# Fitting an antibody to a FabA-like domain protein

How can a binder cover a nonpolar surface without stranding the polar groups within it? This site on a FabA-like domain protein from Prevotellaceae mixes leucines, prolines and aromatic rings with an aspartate and exposed backbone, which need hydrogen-bond partners once water is displaced. The structures and binding effects described here were all predicted, and none was measured.

Target sequence: MKLKDNFYTIENATHDADNHVFDVRLNPSHAIYAAHFPDNPITPGACTLQMVGELTEEVAAKPLQLACAKNVKYLAPLTPMATPCPTFALNIRQETNSWLVKAEVKNGEQVFAKLSLVYE

Starting antibody Fv: VH: QVQLVQSGAEVKKPGASVKVSCKASGYTFTNSYMHWVRQAPGQGLEWMGTISLKSGKTNYAQKFQGRVSMTRDTSTSTVYMELSSLRYEDTAVYYCARGLVWTYGGSTFGLGGGFHYWGQGTLVTVSS VL: QSVLTQPASVSGSPGQSITISCTGTSSDVGGYIIFSWYQQHPGKAPKLMIYEVLLRASGVSSRFSGSKSGNTASLTISGLQAEDEADYYCFSIDTSGNQVFGGGTKLTVL

Co-folded model of the target and the binder:
């Protein structure tokens, strides 16, 4: 299932060399929140992971497969009520047959997640 | 360290009810869930339902709706699962299971945060 | 009704890598985004190996890794060892909030 334009929307994107910064808006009414966190809506880590992949595909302009997760850390709960518009800052480097991605999910100084991933 | 200790094995007749307890020890936070999972002999795992330790709200698998009741007693850190109108097919090991609570540098918990702690299991046998 | 489909069995030799697949039906909003994997040895309670698609539970060897493509999750075990012989269950949550286990895969180490 694709999350873009359903679970989140891209409100702004800037691209400078390998650095790609996406400001996204989370959908707090999305069924995922009620189905996974009935007492208190929190963005599931798996959703953050899939969003990074989808945003990387925007840059690569083609479908990608996650080949390796070198490091994934969820540092603070990303709640759609407190942080409706987080920033996904991606450093994307293309190798011969792979895409090396370092992602930081943040709102100002607050960091919610850091991911180091390899796509093919 | 979190431990989940369940009540002992039960033998019941068809049509009866069984109530299995699950006592949590160690450090317990609000914003956690207790799950009940059963496994019939030689079969796979089957989720029965979940209870919020914070609110007491429950979500039951449709198969068990109307026959299962889950409650918790926060003063004793104990969760109960009661299954009524027992059938031979209800013969199974019944497990309670619980996920982690949020910690700095750790994972955020919800229903999909994984079942990190499991009770030892309670065998319920339904026979004439 | 939600279903997670796993192969009934998988085998490998010591030192090899194997992958166990878990495929969900994609009919509902939000379904099959979150996946977990459980190992179960005979007579024992299940043990969480992987949660949130790819996070290892505490004390789980780095030989175990998780991934996902669409509605299919994969558990990969590298450097296969005799102790890895067990039943493996995937887990996810459907769009109605029902928690769902796969049918299980028996891993044999030859």
């Amino acid at each position: 299932m694709k999350l873009k334009d359903n679970f989140y929307t891209i409100e702004n994107a800037t691209h400078d060399a390998d650095n790609h910064v996406f400001d996204v808006r989370l959908n707090p009414s999305h069924a995922i929140y009620a189905a996974h966190f009935p007492d208190n809506p929190i963005t599931p880590g798996a959703c953050t992971l899939q969003m990074v992949g989808e945003l990387t595909e925007e840059v690569a302009a083609k479908p990608l497969q996650l080949a390796c997760a070198k490091n994934v850390k969820y540092l603070a709960p990303l709640t759609p009520m407190a942080t409706p518009c987080p920033t996904f800052a991606l450093n994307i480097r293309q190798e011969t047959n792979s895409w090396l991605v370092k992602a930081e999910v943040k709102n100002g100084e607050q960091v919610f997640a850091k991911l180091s991933l390899v796509y093919e | 360290q979190v431990q989940l200790v369940q009540s002992g094995a039960e033998v019941k007749k068809p049509g009866a009810s069984v109530k299995v307890s699950c006592k949590a020890s160690g450090y317990t936070f609000t914003n956690s869930y207790m799950h009940w999972v059963r496994q019939a002999p030689g079969q796979g795992l089957e989720w029965m339902g979940t209870i919020s330790l914070k609110s007491g709200k429950t979500n039951y698998a449709q198969k068990f709706q109307g026959r299962v009741s889950m409650t918790r007693d926060t003063s004793t850190s104990t969760v109960y699962m009661e299954l009524s109108s027992l059938r031979y097919e209800d013969t199974a090991v019944y497990y309670c299971a619980r996920g982690l609570v949020w910690t700095y540098g750790g994972s955020t918990f919800g229903l999909g945060g994984g079942f990190h702690y499991w009770g030892q299991g309670t065998l319920v046998t339904v026979s004439s | 009704q939600s279903v997670l489909t796993q192969p009934a069995s998988v085998s490998g030799s010591p030192g090899q890598s194997i992958t166990i697949s878990c495929t969900g039906t994609s009919s509902d909003v939000g379904g099959y985004i979150i996946f977990s994997w459980y190992q179960q040895h005979p007579g024992k309670a299940p043990k969480l190996m992987i949660y949130e698609v790819l996070l290892r539970a505490s004390g789980v060897s780095s030989r175990f890794s998780g991934s996902k493509s669409g509605n299919t999750a994969s558990l990969t075990i590298s450097g296969l060892q005799a102790e890895d012989e067990a039943d493996y269950y995937c887990f996810s949550i459907d769009t109605s909030g029902n928690q769902v286990f796969g049918g299980g895969t028996k891993l044999t180490v030859l």

Antibody residues are marked heavy or light and numbered sequentially along each chain; unmarked residues belong to the target. In the starting model, heavy Y33, S52 and S55 hydrogen-bonded to target D39, while light CDR-L1 and CDR-L2 covered the target helix around A46.

1. The first trial combined light I33W and light V53R. The isoleucine had rested against L3, A46 and C47, and the valine against L49. The pair was predicted to impair binding and was dropped. Tryptophan lay against M1, K2, L3 and Q50, while arginine hydrogen-bonded to Q50. Both larger side chains had left the nonpolar helix surface, probably a poor exchange.

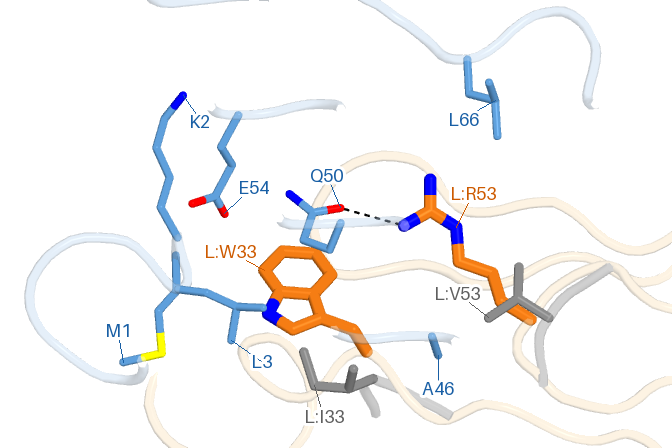
Light I33W and V53R near target L3, A46 and Q50, with old side chains gray, new ones orange and target residues blue. Each close-up shows one of several predicted models, with close polar atoms joined by dashes; the discussion ignores those that don't recur across predictions.

2. Light G30L replaced a glycine that grazed M1 and I32, and light I33N replaced the isoleucine on L3, A46 and C47. By the model, this design was far less likely to bind. Leucine reached H30 and A31, but asparagine only skimmed its surroundings, suggesting that an amide suited this nonpolar patch poorly.

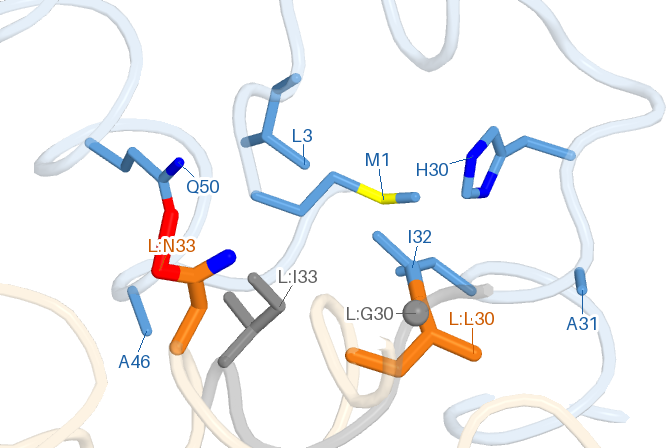
Light I33N and G30L beside target L3, H30, A31 and A46.

3. Light D94G removed a CDR-L3 aspartate that scarcely reached A35. The swap was predicted to improve binding, and this design became the running best. Glycine merely brushed I32, but the antibody shifted: heavy Y33 and V101 met target F37, and heavy K57 met D39, although heavy L111 lost its backbone hydrogen bond to H36. Removing the charge or freeing the backbone may have allowed the new seating.

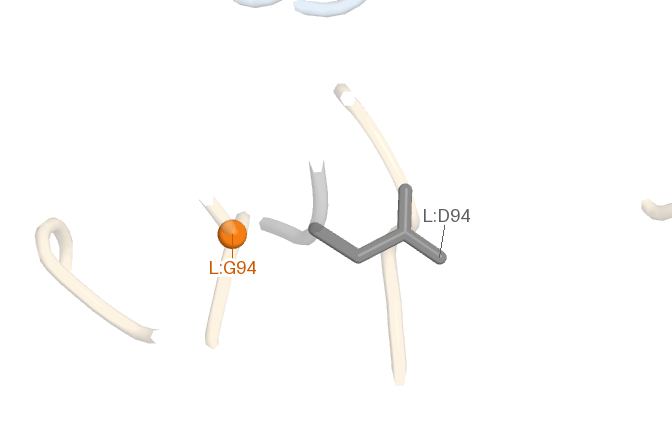
Light D94G, with the old binder laid onto the new pose and no target residue near enough to draw.

4. Heavy S55W, light E52R and light T95F came together. The serine had hydrogen-bonded to D39 and the glutamate to the backbone of G45 and A46; the threonine had lightly touched the patch around H30. The swaps were predicted to destabilize the complex greatly. In a shifted pose, tryptophan lay on D39, arginine on Y74, and phenylalanine on L3, N6, H30 and I32. The added packing apparently could not repay the lost hydrogen bonds.

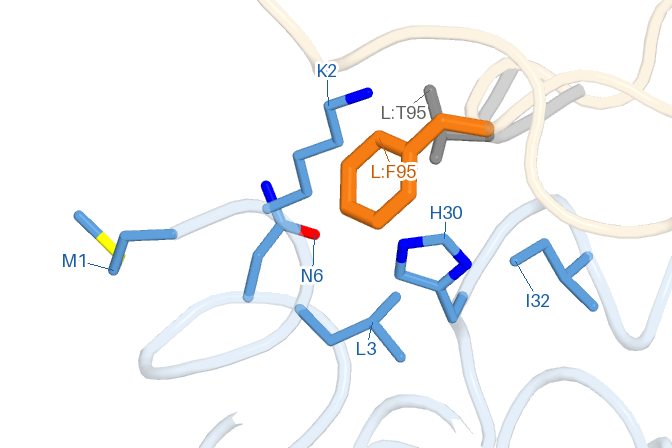
Light T95F among target L3, N6, H30 and I32.

5. Heavy L111Y and light L54F replaced leucines that sat on I42 and Y74 and on L49 and V72, respectively; light G97I replaced a glycine grazing A31 and A35. Binding was predicted to be severely impaired. Tyrosine made only glancing contact, phenylalanine exchanged V72 for A69, and isoleucine found no lasting partner. The rings may have fitted poorly where leucines had nestled.

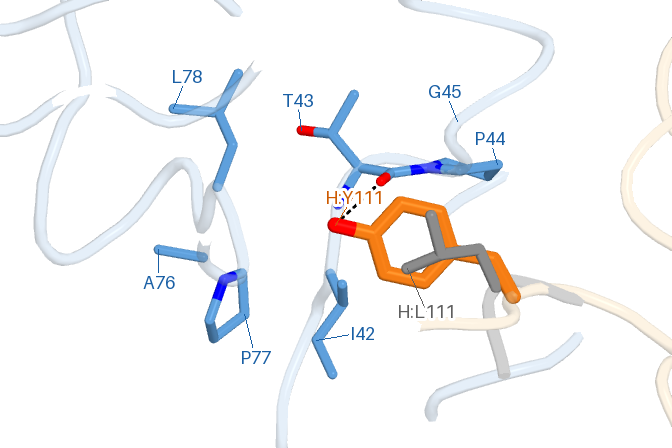
Heavy L111Y near target I42, P44 and G45.

6. This trial joined heavy W102Y, heavy L111P and light I33F. The tryptophan then had no regular partner, the leucine lay on I42 and Y74, and the isoleucine on L3, A46 and C47. The model made the result much less likely to bind. Tyrosine gained P77, but proline gave up the leucine's packing and phenylalanine left A46 and C47. Either loss could have been responsible.

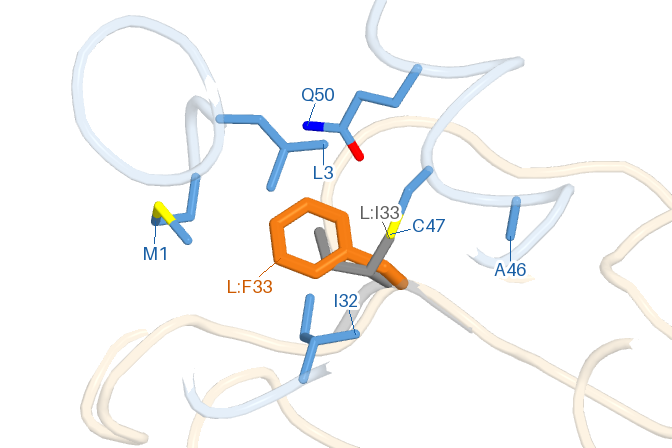
Light I33F with target M1, L3, I32, A46, C47 and Q50.

7. Light V53A shortened the valine lying against L49. This swap alone was predicted to destabilize the complex markedly. Alanine made no persistent contact, and heavy Y33 lost its hydrogen bond to D39. Since arginine had also left L49 in trial 1, a medium nonpolar side chain here probably helped seat the wider interface.

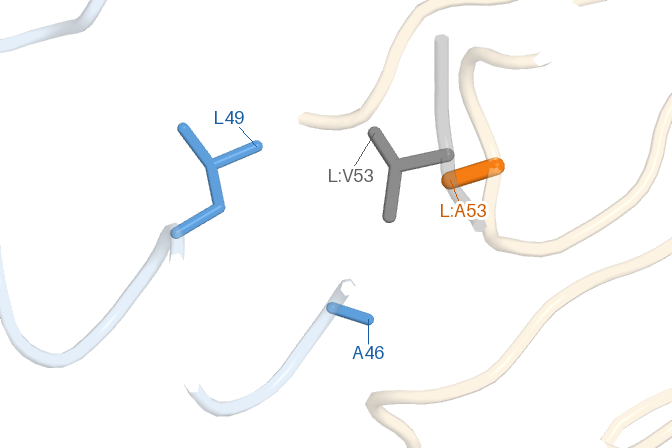
Light V53A beside target A46 and L49.

8. Heavy S107W enlarged a serine at the edge of Y74, and light G97I again replaced the glycine near A31 and A35. Together they were predicted to impair binding. Neither gained firm contact, and light Q99 lost a hydrogen bond to the A35 backbone. The bulk seems to have disturbed its surroundings for no return.

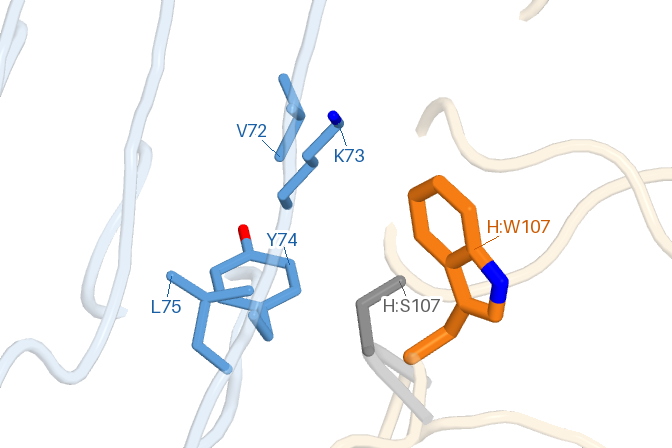
Heavy S107W near target K73, Y74 and L75.

9. Heavy G110P and light S96N changed residues in faint contact with H36 and A31, respectively. The pair was predicted to stabilize the complex and joined light D94G in the running best. Proline settled against F37 and I42, asparagine stayed peripheral, and heavy Y33 gained a hydrogen bond to the P38 backbone. Proline may have added nonpolar surface while stiffening CDR-H3, though neither swap was tested alone.

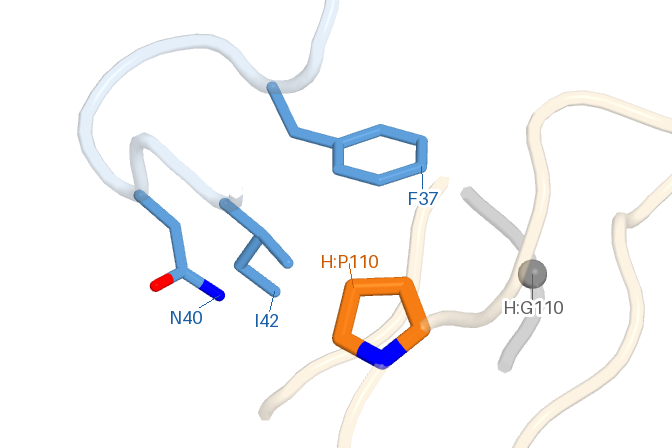
Heavy G110P near target F37, N40 and I42, with the old binder laid onto the new pose.

10. Next came heavy K57D, heavy Y104I and light I33V. The lysine had touched P38 and D39; the tyrosine A76, P77 and, through a hydrogen bond, Q110; the isoleucine L3, A46, C47 and Q50. Predicted binding was about unchanged, so the running best stood. Valine kept most of its patch, and the new isoleucine met L75. Aspartate put like charge beside D39, a cost perhaps offset by a hydrogen bond gained there by heavy S52.

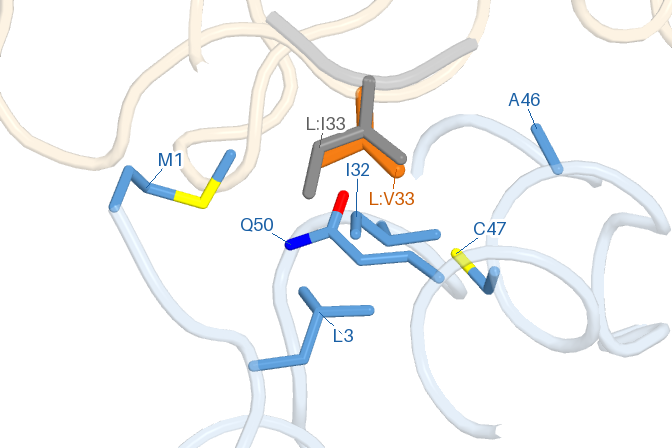
Light I33V with target M1, L3, A46 and C47.

11. Heavy G112E added a side chain where glycine had brushed H36, while light L55G removed one resting on Y74. The design was less likely to bind, by the model. Glutamate pressed against H36 and F37, and the new glycine held no contact. Lost leucine packing or a partly buried charge could explain the result.

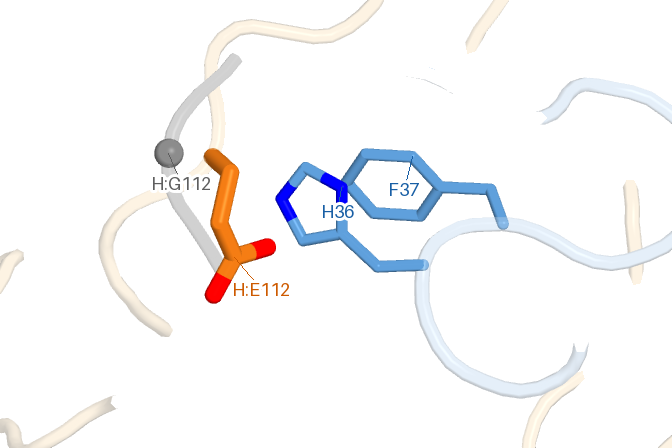
Heavy G112E beside target H36 and F37.

12. Heavy F109Y added a hydroxyl to the ring lying on I42 and P77. The complex was predicted to be about as stable as before, and the swap was not kept. Tyrosine held the same partners, suggesting that the ring did the work.

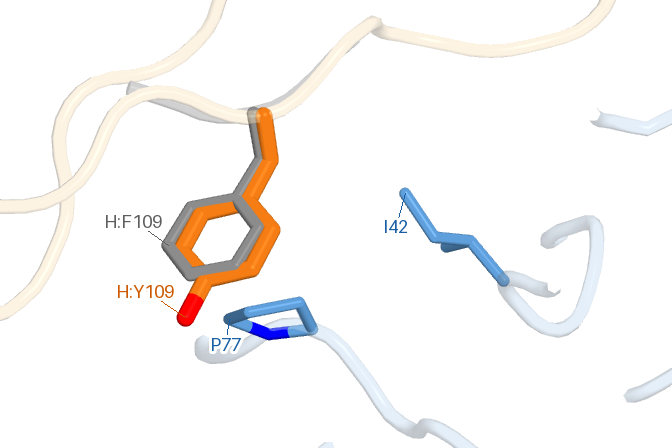
Heavy F109Y with target I42 and P77.

13. Heavy W102V, heavy Y104Q and light G30M were combined. The tryptophan had covered L75, A76 and P77, the tyrosine had contacted A76, P77 and Q110, and the glycine had grazed M1. Predicted to improve binding, all three entered the running best. Valine and methionine made little or no contact, but glutamine lay along Y74 and L75 and hydrogen-bonded to the Y74 backbone. Heavy F109 moved onto L75 and A76, and heavy L111 gained P44. Removing large rings may have let the loop repack.

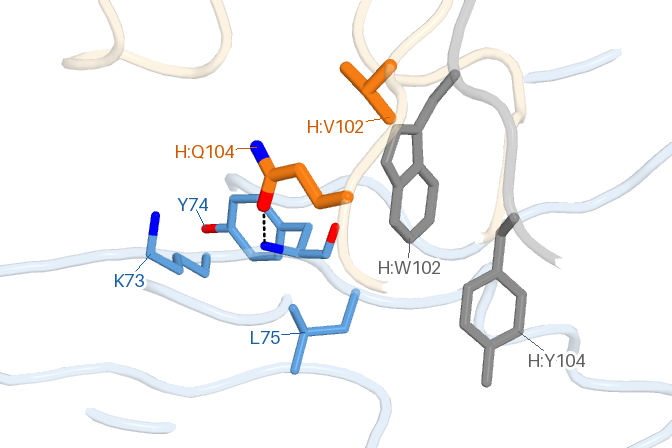
Heavy Y104Q and W102V near target K73, Y74 and L75, with the old binder laid onto the new pose.

14. Heavy Q104G removed the glutamine that engaged Y74 and L75. By the model, binding was about equally likely, and glutamine was retained. Glycine only skimmed that stretch, so the glutamine's hydrogen bond was probably not the main source of the previous gain.

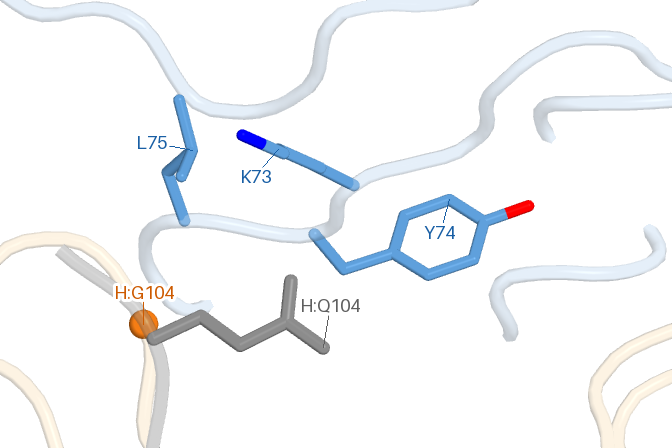
Heavy Q104G beside target K73, Y74 and L75.

15. Heavy G112I replaced a glycine whose backbone now hydrogen-bonded to H36, and light T95W a threonine on M1 and H30. The pair was predicted to impair binding sharply. Isoleucine kept the bond and leaned on H36 and F37, while tryptophan retained only H30. Heavy F109 lost L75 and heavy L111 lost P44, as though added bulk had unseated CDR-H3.

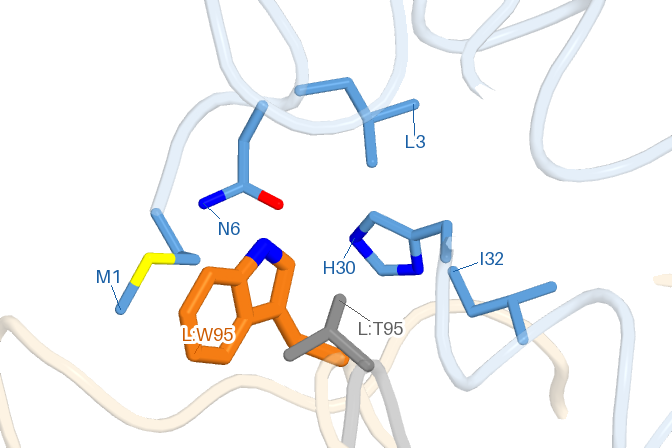
Light T95W near target M1, L3, H30 and I32.

16. Light E52Y, light L55F and light T95N altered, in turn, the glutamate bonded to G45 and A46, the leucine on V72 and Y74, and the threonine on M1 and H30. A large destabilization of the complex was predicted. Tyrosine kept the hydrogen bond to G45 but not to A46, phenylalanine traded Y74 for A69, and asparagine made only faint contact. Poorer backbone pairing was one plausible cause among several.

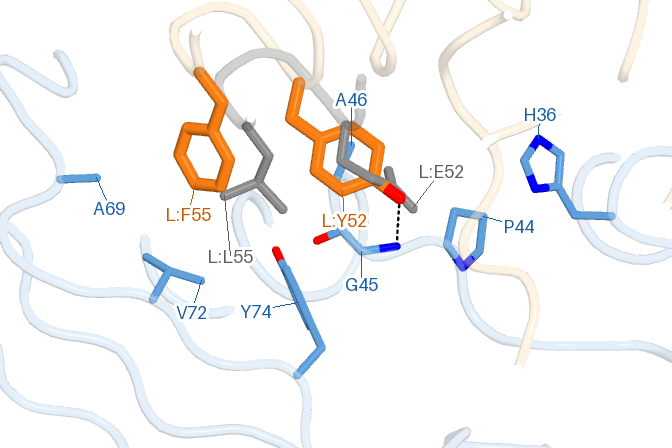
Light E52Y and L55F with target G45, A46, A69, V72 and Y74.

17. Heavy S55P replaced the serine hydrogen-bonded to D39, and light E52Q neutralized the glutamate at G45 and A46. The model rated this design far less likely to bind. Proline lost the serine's bond, whereas glutamine kept the glutamate's. The missing hydroxyl may have mattered, as may the charge, since the start of a helix generally favors an anion.

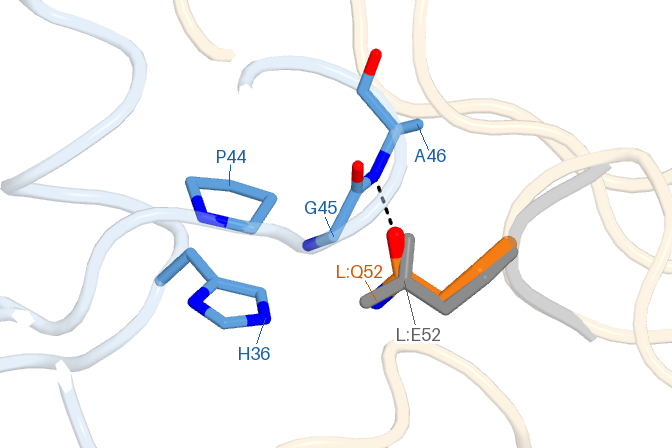
Light E52Q near target H36, P44, G45 and A46.

The overall best was the design from trial 13, predicted to bind far better than the start, with a confidently modelled interface. It carried heavy W102V, Y104Q and G110P, and light G30M, D94G and S96N.

Final sequence: VH: QVQLVQSGAEVKKPGASVKVSCKASGYTFTNSYMHWVRQAPGQGLEWMGTISLKSGKTNYAQKFQGRVSMTRDTSTSTVYMELSSLRYEDTAVYYCARGLVVTQGGSTFPLGGGFHYWGQGTLVTVSS VL: QSVLTQPASVSGSPGQSITISCTGTSSDVMGYIIFSWYQQHPGKAPKLMIYEVLLRASGVSSRFSGSKSGNTASLTISGLQAEDEADYYCFSIGTNGNQVFGGGTKLTVL

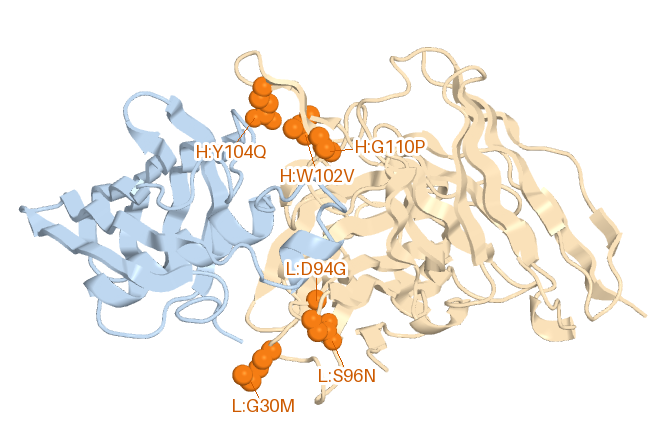
The final complex, with the target pale blue, the binder pale orange and side chains that differ from the start as orange spheres.

The predictions favor polar anchors set within closely fitted nonpolar packing. Heavy Y33 and S55 offer hydroxyls to target D39, with heavy K57 alongside, and light E52 offers a carboxylate to the backbone of G45 and A46. Medium aliphatic side chains suit the surrounding surface: isoleucine, or perhaps valine, at light 33, and leucines at light 54, light 55 and heavy 111. Valine is favored at light 53, although its contact with L49 was not prominent in the final model. Heavy 109 accepts phenylalanine or tyrosine, proline at heavy 110 fits against F37 and I42, and heavy 102 and 104 need no large ring. Glycine is preferred to aspartate at light 94, despite making little contact.

The predictions argue against disturbing the anchors, exchanging the fitted aliphatic residues for rings or much smaller side chains, and adding bulk at heavy 112, light 95 or light 97. Most of these warnings come from combined swaps, so they are less certain for any single position.